The site on flagellar protein FliL from Celerinatantimonas poses a mixed chemical problem. Its strands and loops place aliphatic and aromatic side chains beside charged groups and backbone amides, so a binder must cover nonpolar surface without leaving buried polar atoms unpaired. The starting design, a 76-residue minibinder, meets it mainly through helices 1 and 4.

Target sequence: MKWFKWMFLFGVLATTSIPASFAADDQQAQDSYAYYSLEPDIVTNYITAGKSLGYIRASIELRVYHESKLKEVEHNAPLLRDAIIEILGSMDSQQIKSLSGREKLKTQCLNAVNNLLFQETGDKDVVADLIFTKYLYQ

Starting binder sequence: SPVTPEQLVSMARFFAPQAPEEVQQEVEREVNRAGDIEEGVERVREVWHRRKDSGLSPERIEYLYEALLRIVRKFQ

Predicted starting complex, target first:
Amino acid sequence: MKWFKWMFLFGVLATTSIPASFAADDQQAQDSYAYYSLEPDIVTNYITAGKSLGYIRASIELRVYHESKLKEVEHNAPLLRDAIIEILGSMDSQQIKSLSGREKLKTQCLNAVNNLLFQETGDKDVVADLIFTKYLYQ
Amino acid sequence: SPVTPEQLVSMARFFAPQAPEEVQQEVEREVNRAGDIEEGVERVREVWHRRKDSGLSPERIEYLYEALLRIVRKFQ
Repeated sequence: MKWFKWMFLFGVLATTSIPASFAADDQQAQDSYAYYSLEPDIVTNYITAGKSLGYIRASIELRVYHESKLKEVEHNAPLLRDAIIEILGSMDSQQIKSLSGREKLKTQCLNAVNNLLFQETGDKDVVADLIFTKYLYQ
Repeated sequence: SPVTPEQLVSMARFFAPQAPEEVQQEVEREVNRAGDIEEGVERVREVWHRRKDSGLSPERIEYLYEALLRIVRKFQ
């Protein structure tokens, strides 16, 4: 009953305004993951066993550790795309089609992307993950 | 081994699956009339630009053209 009275009379308003706790949330928002889509999707070959060509179409998202790094990822995106195209073009059917091959491919592409970003910007470990949102082959 | 006209048609269909069947058939006819495989790639590009119902932007057409050209040159 006493607390109801104070809610209507102003005492509760002063205790619900603690600005210091929101400062930590603002810094946490700056550290949240951000996503960058490598557009357009990648079209290229892969190497088939006993055949000259396979074809792949892949859509890629990069999970970036910090939103503040999106601009450097965007600026370097053509370089990153070209590196991924080269890696895909060197793969064989087993590497493209198997679950374990796809996981190794992801790791190889992620490492290449981070190495290139380090070479271009001096920033290490900019991208946390490389995600295939589309992965079609023929 | 070199990329064949049949392989080029298959690749173009796979790279631009949104294009309606009439566009895919026109690509096939134009590739089959080319004197060599690089001319075939140029004809694919021309069909995609000419056919506004292809569903491809000019920028996408140029990207796909460069991808096709790179592949046919790699396997010559």

All structures and outcomes here are computed, with effects on binding inferred from modelled complexes rather than measured. Each variant carries substitutions in the binder and is compared with the reference, the best design up to that point.

R70Y/I71T gives a large predicted loss, and no reliable complex is obtained. In helix 4, Arg70 only grazes target Ile85, whereas Ile71 lies against target Thr44, Asn45 and Leu53. A smaller, polar threonine may cover this patch poorly, although the tyrosine could also be responsible.

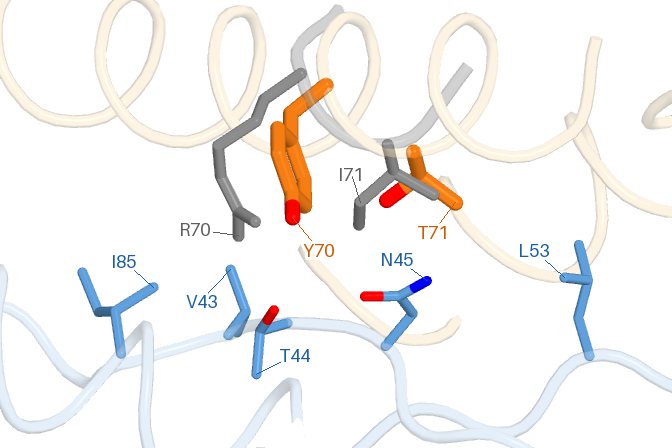
R70Y/I71T near target Thr44, Asn45, Leu53 and Ile85, with old side chains gray, new ones orange and target residues blue. In every panel, a dashed line is a polar contact in that particular model; the text goes by what most predictions agree on, which may be fewer bonds.

F14L/K74Y also sharply reduces predicted binding, leaving the pose uncertain. Phe14 in helix 1 sits among target Tyr55, Ile56, Arg57, Leu136, Tyr137 and Gln138, while Lys74 in helix 4 hydrogen-bonds to target Asn45 and the Gly89 backbone. Either substitution could disrupt the interface.

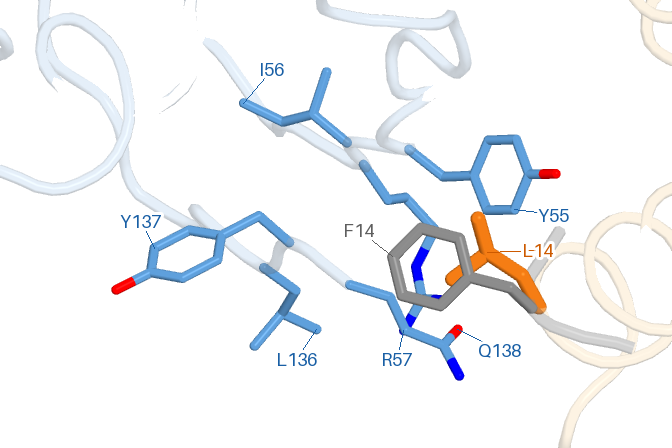
F14L, overlaid on the reference pose, beside target Tyr55 to Arg57 and Leu136 to Gln138.

F14L alone produces a large predicted loss, again without a dependable pose. Leucine preserves hydrophobicity, so the broad, flat ring of phenylalanine is probably what allows it to span the target strands.

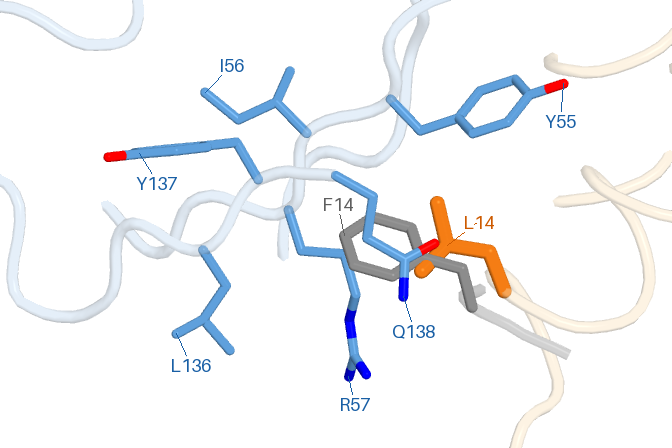
F14L beside target Tyr55, Ile56, Arg57 and Leu136 to Gln138.

With F14I/P17K, predicted binding falls steeply and the binder cannot be placed with confidence. The ring is again removed, and loop residue Pro17, which rests on target Arg57, becomes a lysine that could repel it. The effects cannot be separated.

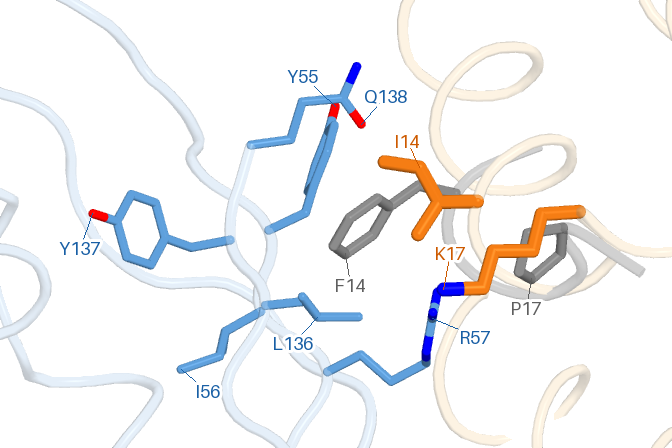
F14I/P17K, overlaid on the reference pose, near target Tyr55, Arg57 and Tyr137.

R60V yields a large predicted gain and becomes the reference. Arg60 in helix 4 touches target Pro40 and forms a salt bridge and a backbone hydrogen bond with target Asp41; valine retains only the Pro40 contact. Elsewhere, binder Val3 and Gln7 reach target Leu53, and Ser10 replaces Gln7 in bonding to target Tyr55. The salt bridge is evidently dispensable, perhaps because a compact side chain lets the binder seat better.

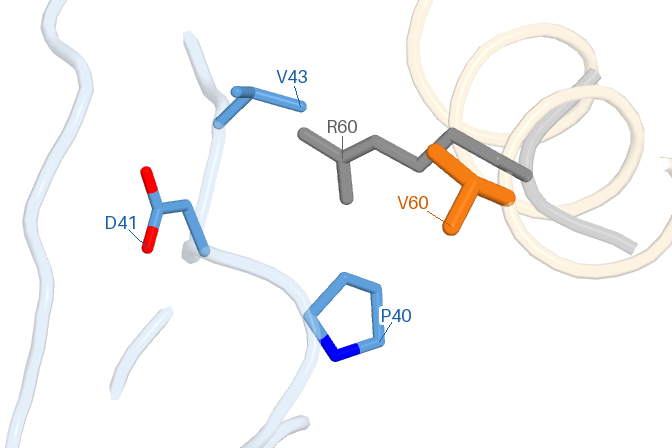
R60V beside target Pro40, Asp41 and Val43.

F15Y/Y63M greatly reduces predicted binding and gives no credible complex. Phe15 in helix 1 covers target Val43 and Tyr55, where an added hydroxyl might lack a partner. Tyr63 in helix 4 contacts target Pro40, Val43 and Arg81, hydrogen-bonding to Arg81 and to the Asp41 and Val43 backbone. Methionine has no hydroxyl to support such a network.

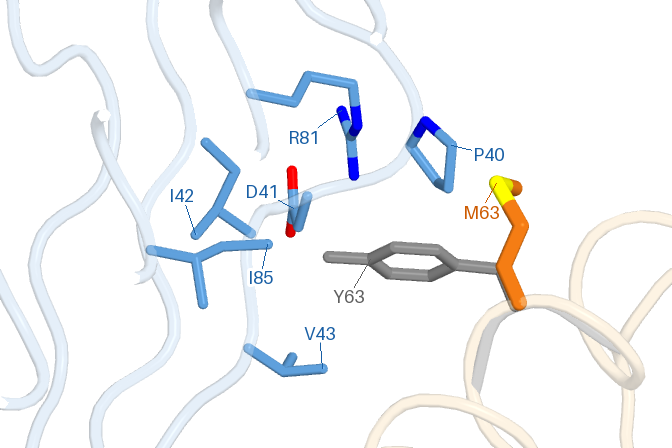
Y63M, overlaid on the reference pose, near target Pro40, Asp41, Val43 and Arg81.

L64F brings a large predicted loss, with no settled binding mode. Leu64 in helix 4 nestles against target Val43, and a larger, rigid ring probably crowds this contact or the binder's own core.

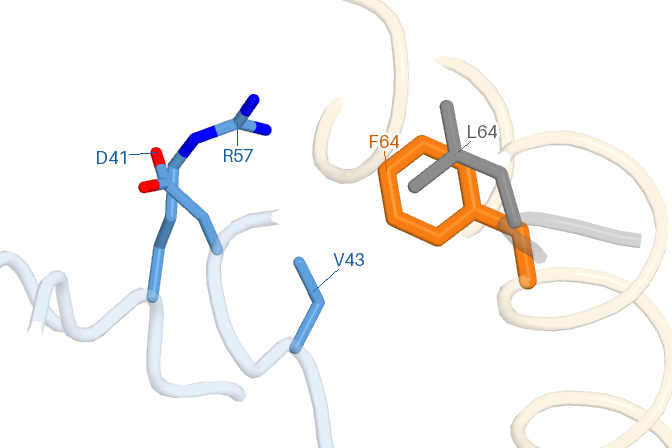
L64F near target Asp41, Val43 and Arg57.

Predicted binding is much reduced by V9L/V41A/F75H. Positions 9 and 41, in helices 1 and 3, have no persistent target contact before or after. Phe75 in helix 4 touches target Asn45 and Leu53, but histidine keeps only Leu53, and binder Lys74 loses its bond to Asn45. Weaker coverage of Asn45 is a plausible cause, though the other substitutions may disturb the fold.

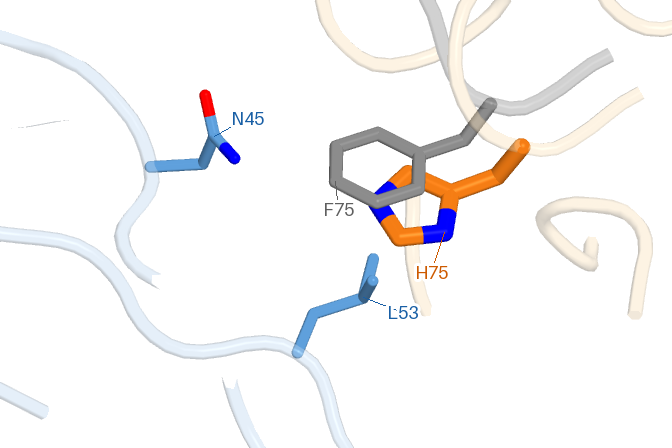
F75H beside target Asn45 and Leu53.

F15L/E42R improves predicted binding and is carried forward. Leu15 keeps target Val43, gives up Tyr55 and forms a backbone hydrogen bond to target Arg57, while that of binder Phe14 disappears. Binder Ala67 and Arg70 now engage Val43, and Ser1 meets target Lys51. Position 42 in helix 3 stays off the interface, and neither substitution can be credited alone.

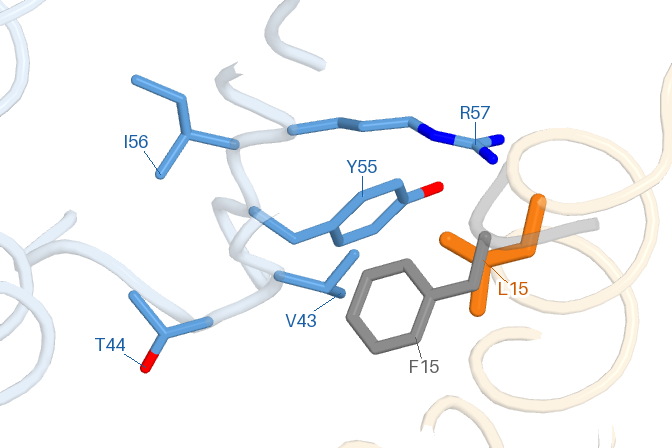
F15L near target Val43, Tyr55 and Arg57.

M11L/I71L/K74L results in a large predicted loss and an unresolved pose. Met11 in helix 1 lies across target Leu53 and Tyr55, Ile71 meets target Thr44 and Asn45, and Lys74 hydrogen-bonds to Asn45. The leucines reshape the nonpolar contacts and remove a donor, any of which could matter.

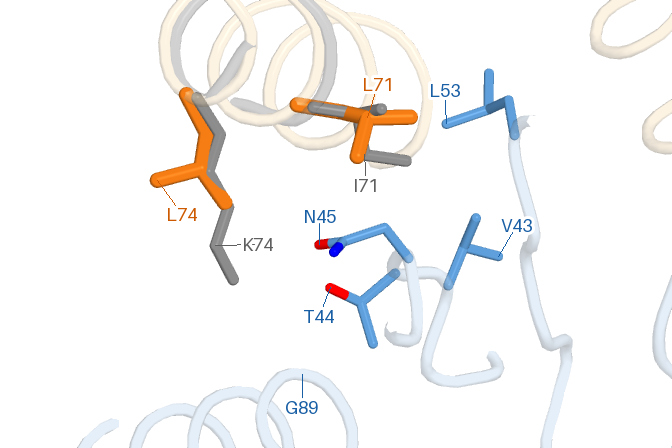
I71L/K74L, overlaid on the reference pose, near target Thr44, Asn45 and Leu53.

F75Y markedly reduces predicted binding. Tyrosine preserves the contacts with target Asn45 and Leu53 and adds a hydrogen bond to Asn45, so the contacts do not explain the loss.

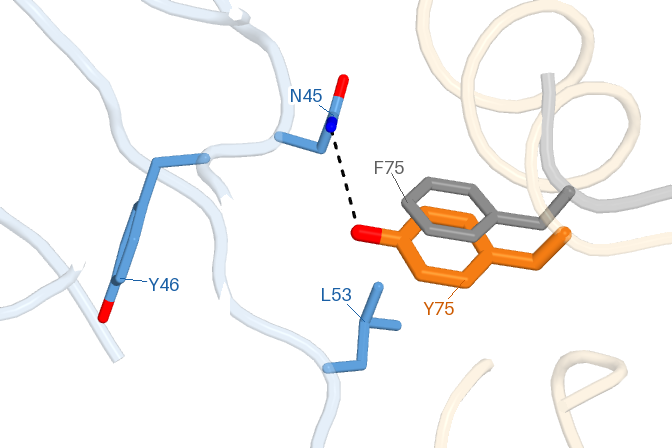
F75Y beside target Asn45, Tyr46 and Leu53.

L15F/N32F gives a predicted gain and becomes the reference, retaining Val60 and Arg42. The restored ring extends from target Val43 to Thr44 and Tyr55. Binder Phe14 recovers target Ile56 and its backbone bond to Arg57, and Pro17 returns to Arg57, while Ala67 and Arg70 release Val43. Phe32 in helix 2 makes no lasting target contact but may contribute indirectly. Since both directions of exchange at position 15 accompany gains, neither residue is shown to be superior.

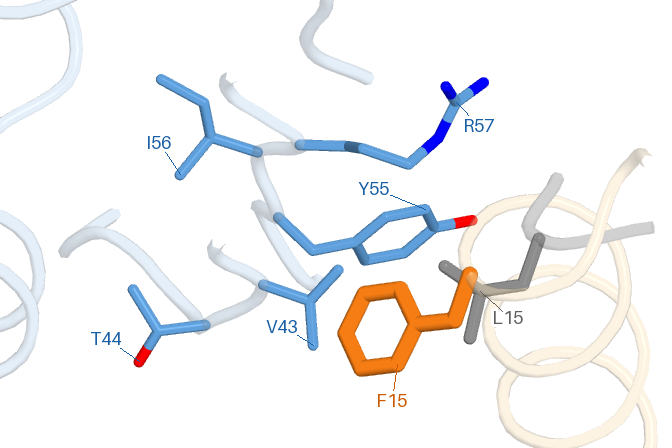
L15F near target Val43, Thr44, Tyr55 and Arg57.

For S1E/Q7Y, predicted binding drops sharply and no trustworthy pose emerges. Ser1 at the binder's N terminus touches target Lys51, and Gln7 in helix 1 hydrogen-bonds to the Lys51 backbone while leaning on target Leu53. Glutamate might be expected to suit the lysine, but any benefit fails to offset the loss.

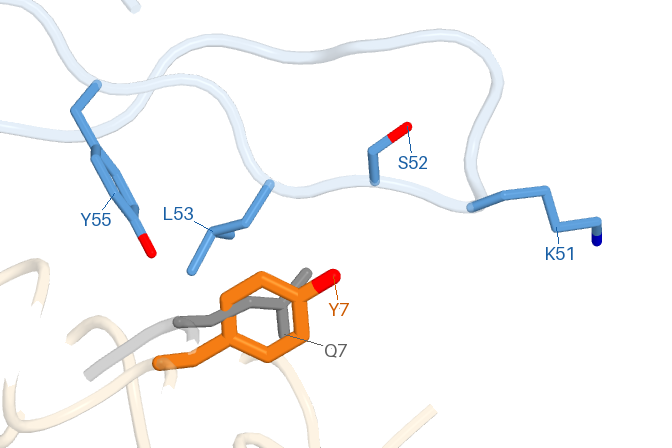
Q7Y near target Lys51, Ser52, Leu53 and Tyr55.

Q7E/K74R leads to a large predicted loss. Glu7 exchanges the contacts with target Lys51 and Leu53 for a backbone hydrogen bond to target Tyr55, and binder Ser1, Val3 and Met11 also disengage from that loop. Arg74, replacing a lysine that rests on target Asn45, bonds to Asn45 and forms a salt bridge with target Glu86. These polar gains apparently do not compensate for releasing the loop.

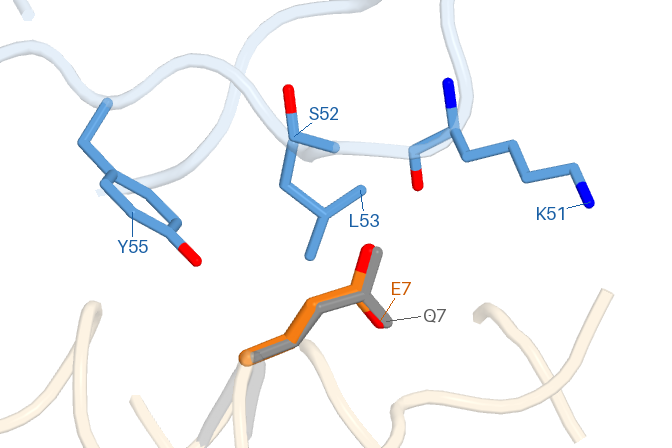
Q7E near target Lys51, Leu53 and Tyr55, with the reference overlaid on the variant's pose.

Y63S/I71Y strongly reduces predicted binding, and the complex is poorly defined. Serine removes the ring that meets target Pro40 in this reference, while tyrosine adds bulk where Ile71 fits against target Thr44 and Asn45. A gap, a clash or both may result.

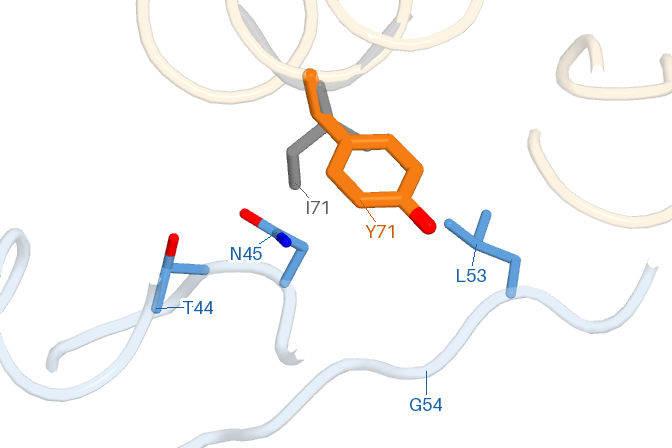
I71Y, overlaid on the reference pose, near target Thr44, Asn45 and Leu53.

Q7Y by itself causes a large predicted loss. Tyrosine touches target Ser52 but forfeits the Lys51 backbone bond and the Leu53 contact. Together with the glutamate variant, this suggests that the loop suits a slender, neutral amide able to donate a hydrogen bond.

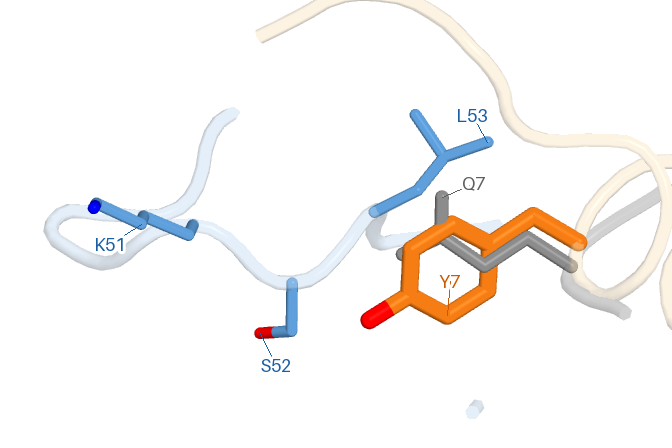
Q7Y beside target Lys51, Ser52 and Leu53.

Predicted binding is improved by Q24M/V27A/F75Y, which becomes the reference. Positions 24 and 27 in helix 2 remain away from the target. Tyr75 keeps target Asn45 and Leu53, hydrogen-bonds to Asn45 and now also bonds to the target Tyr46 backbone. That bond is absent from the earlier, unfavorable F75Y variant, so the value of the hydroxyl may depend on how the rest of the binder positions it. The helix 2 substitutions could also act independently.

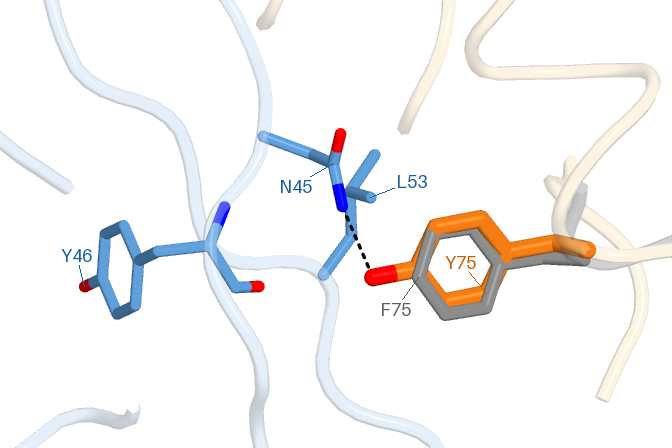
F75Y beside target Asn45, Tyr46 and Leu53.

V3L/I71V/Y75M incurs a large predicted loss. Leu3 maintains the loop's contact with target Leu53, but Val71 keeps only Asn45 and loses target Thr44. Met75 merely brushes target Ser52 and Leu53, abandoning the hydrogen bonds to Asn45 and Tyr46, and binder Leu64 leaves target Val43. Together these changes suggest a loosening of helix 4.

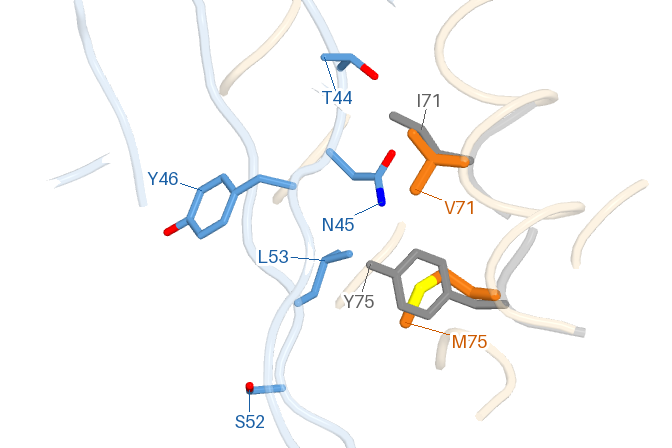
I71V/Y75M near target Thr44, Asn45, Tyr46, Ser52 and Leu53.

The best design overall is therefore Q24M/V27A/N32F/E42R/R60V/F75Y relative to the start, with a confidently modelled interface and greatly improved predicted binding.

Final binder sequence: SPVTPEQLVSMARFFAPQAPEEVMQEAEREVFRAGDIEEGVRRVREVWHRRKDSGLSPEVIEYLYEALLRIVRKYQ

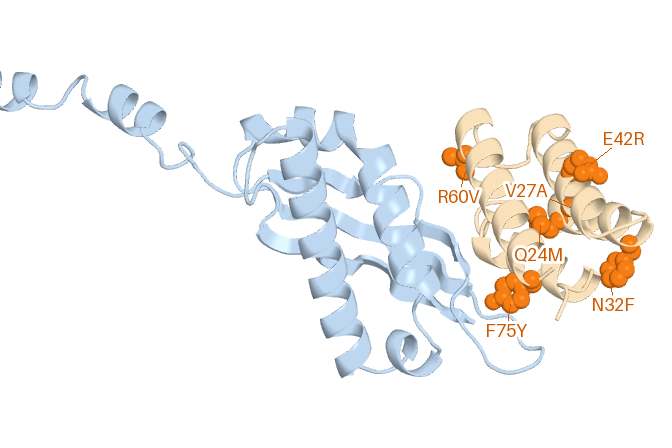
The final complex, with the target pale blue, the binder pale orange and side chains that differ from the start as orange spheres.

For this target, the predictions favor phenylalanine at binder position 14, spanning the strands around target Arg57 and Tyr137, and a hydrophobic residue at 15 over target Val43. At the target loop containing Lys51 and Leu53, they favor glutamine at 7, supported by Val3 and Met11. On helix 4, they favor valine over arginine at 60, leucine at 64 against Val43, and an aromatic residue at 75 beside target Asn45, with tyrosine favored only in the setting where it also reaches the Tyr46 backbone. Binder Tyr63, bonding to target Arg81 and nearby backbone, and Ile71 and Lys74 at Asn45 are also worth retaining, although they are altered only in combinations.

The predictions disfavor an aliphatic residue at 14 and added bulk at 7 or 64. They also caution against counting on extra salt bridges or hydrogen bonds, which can accompany a predicted loss even when they form.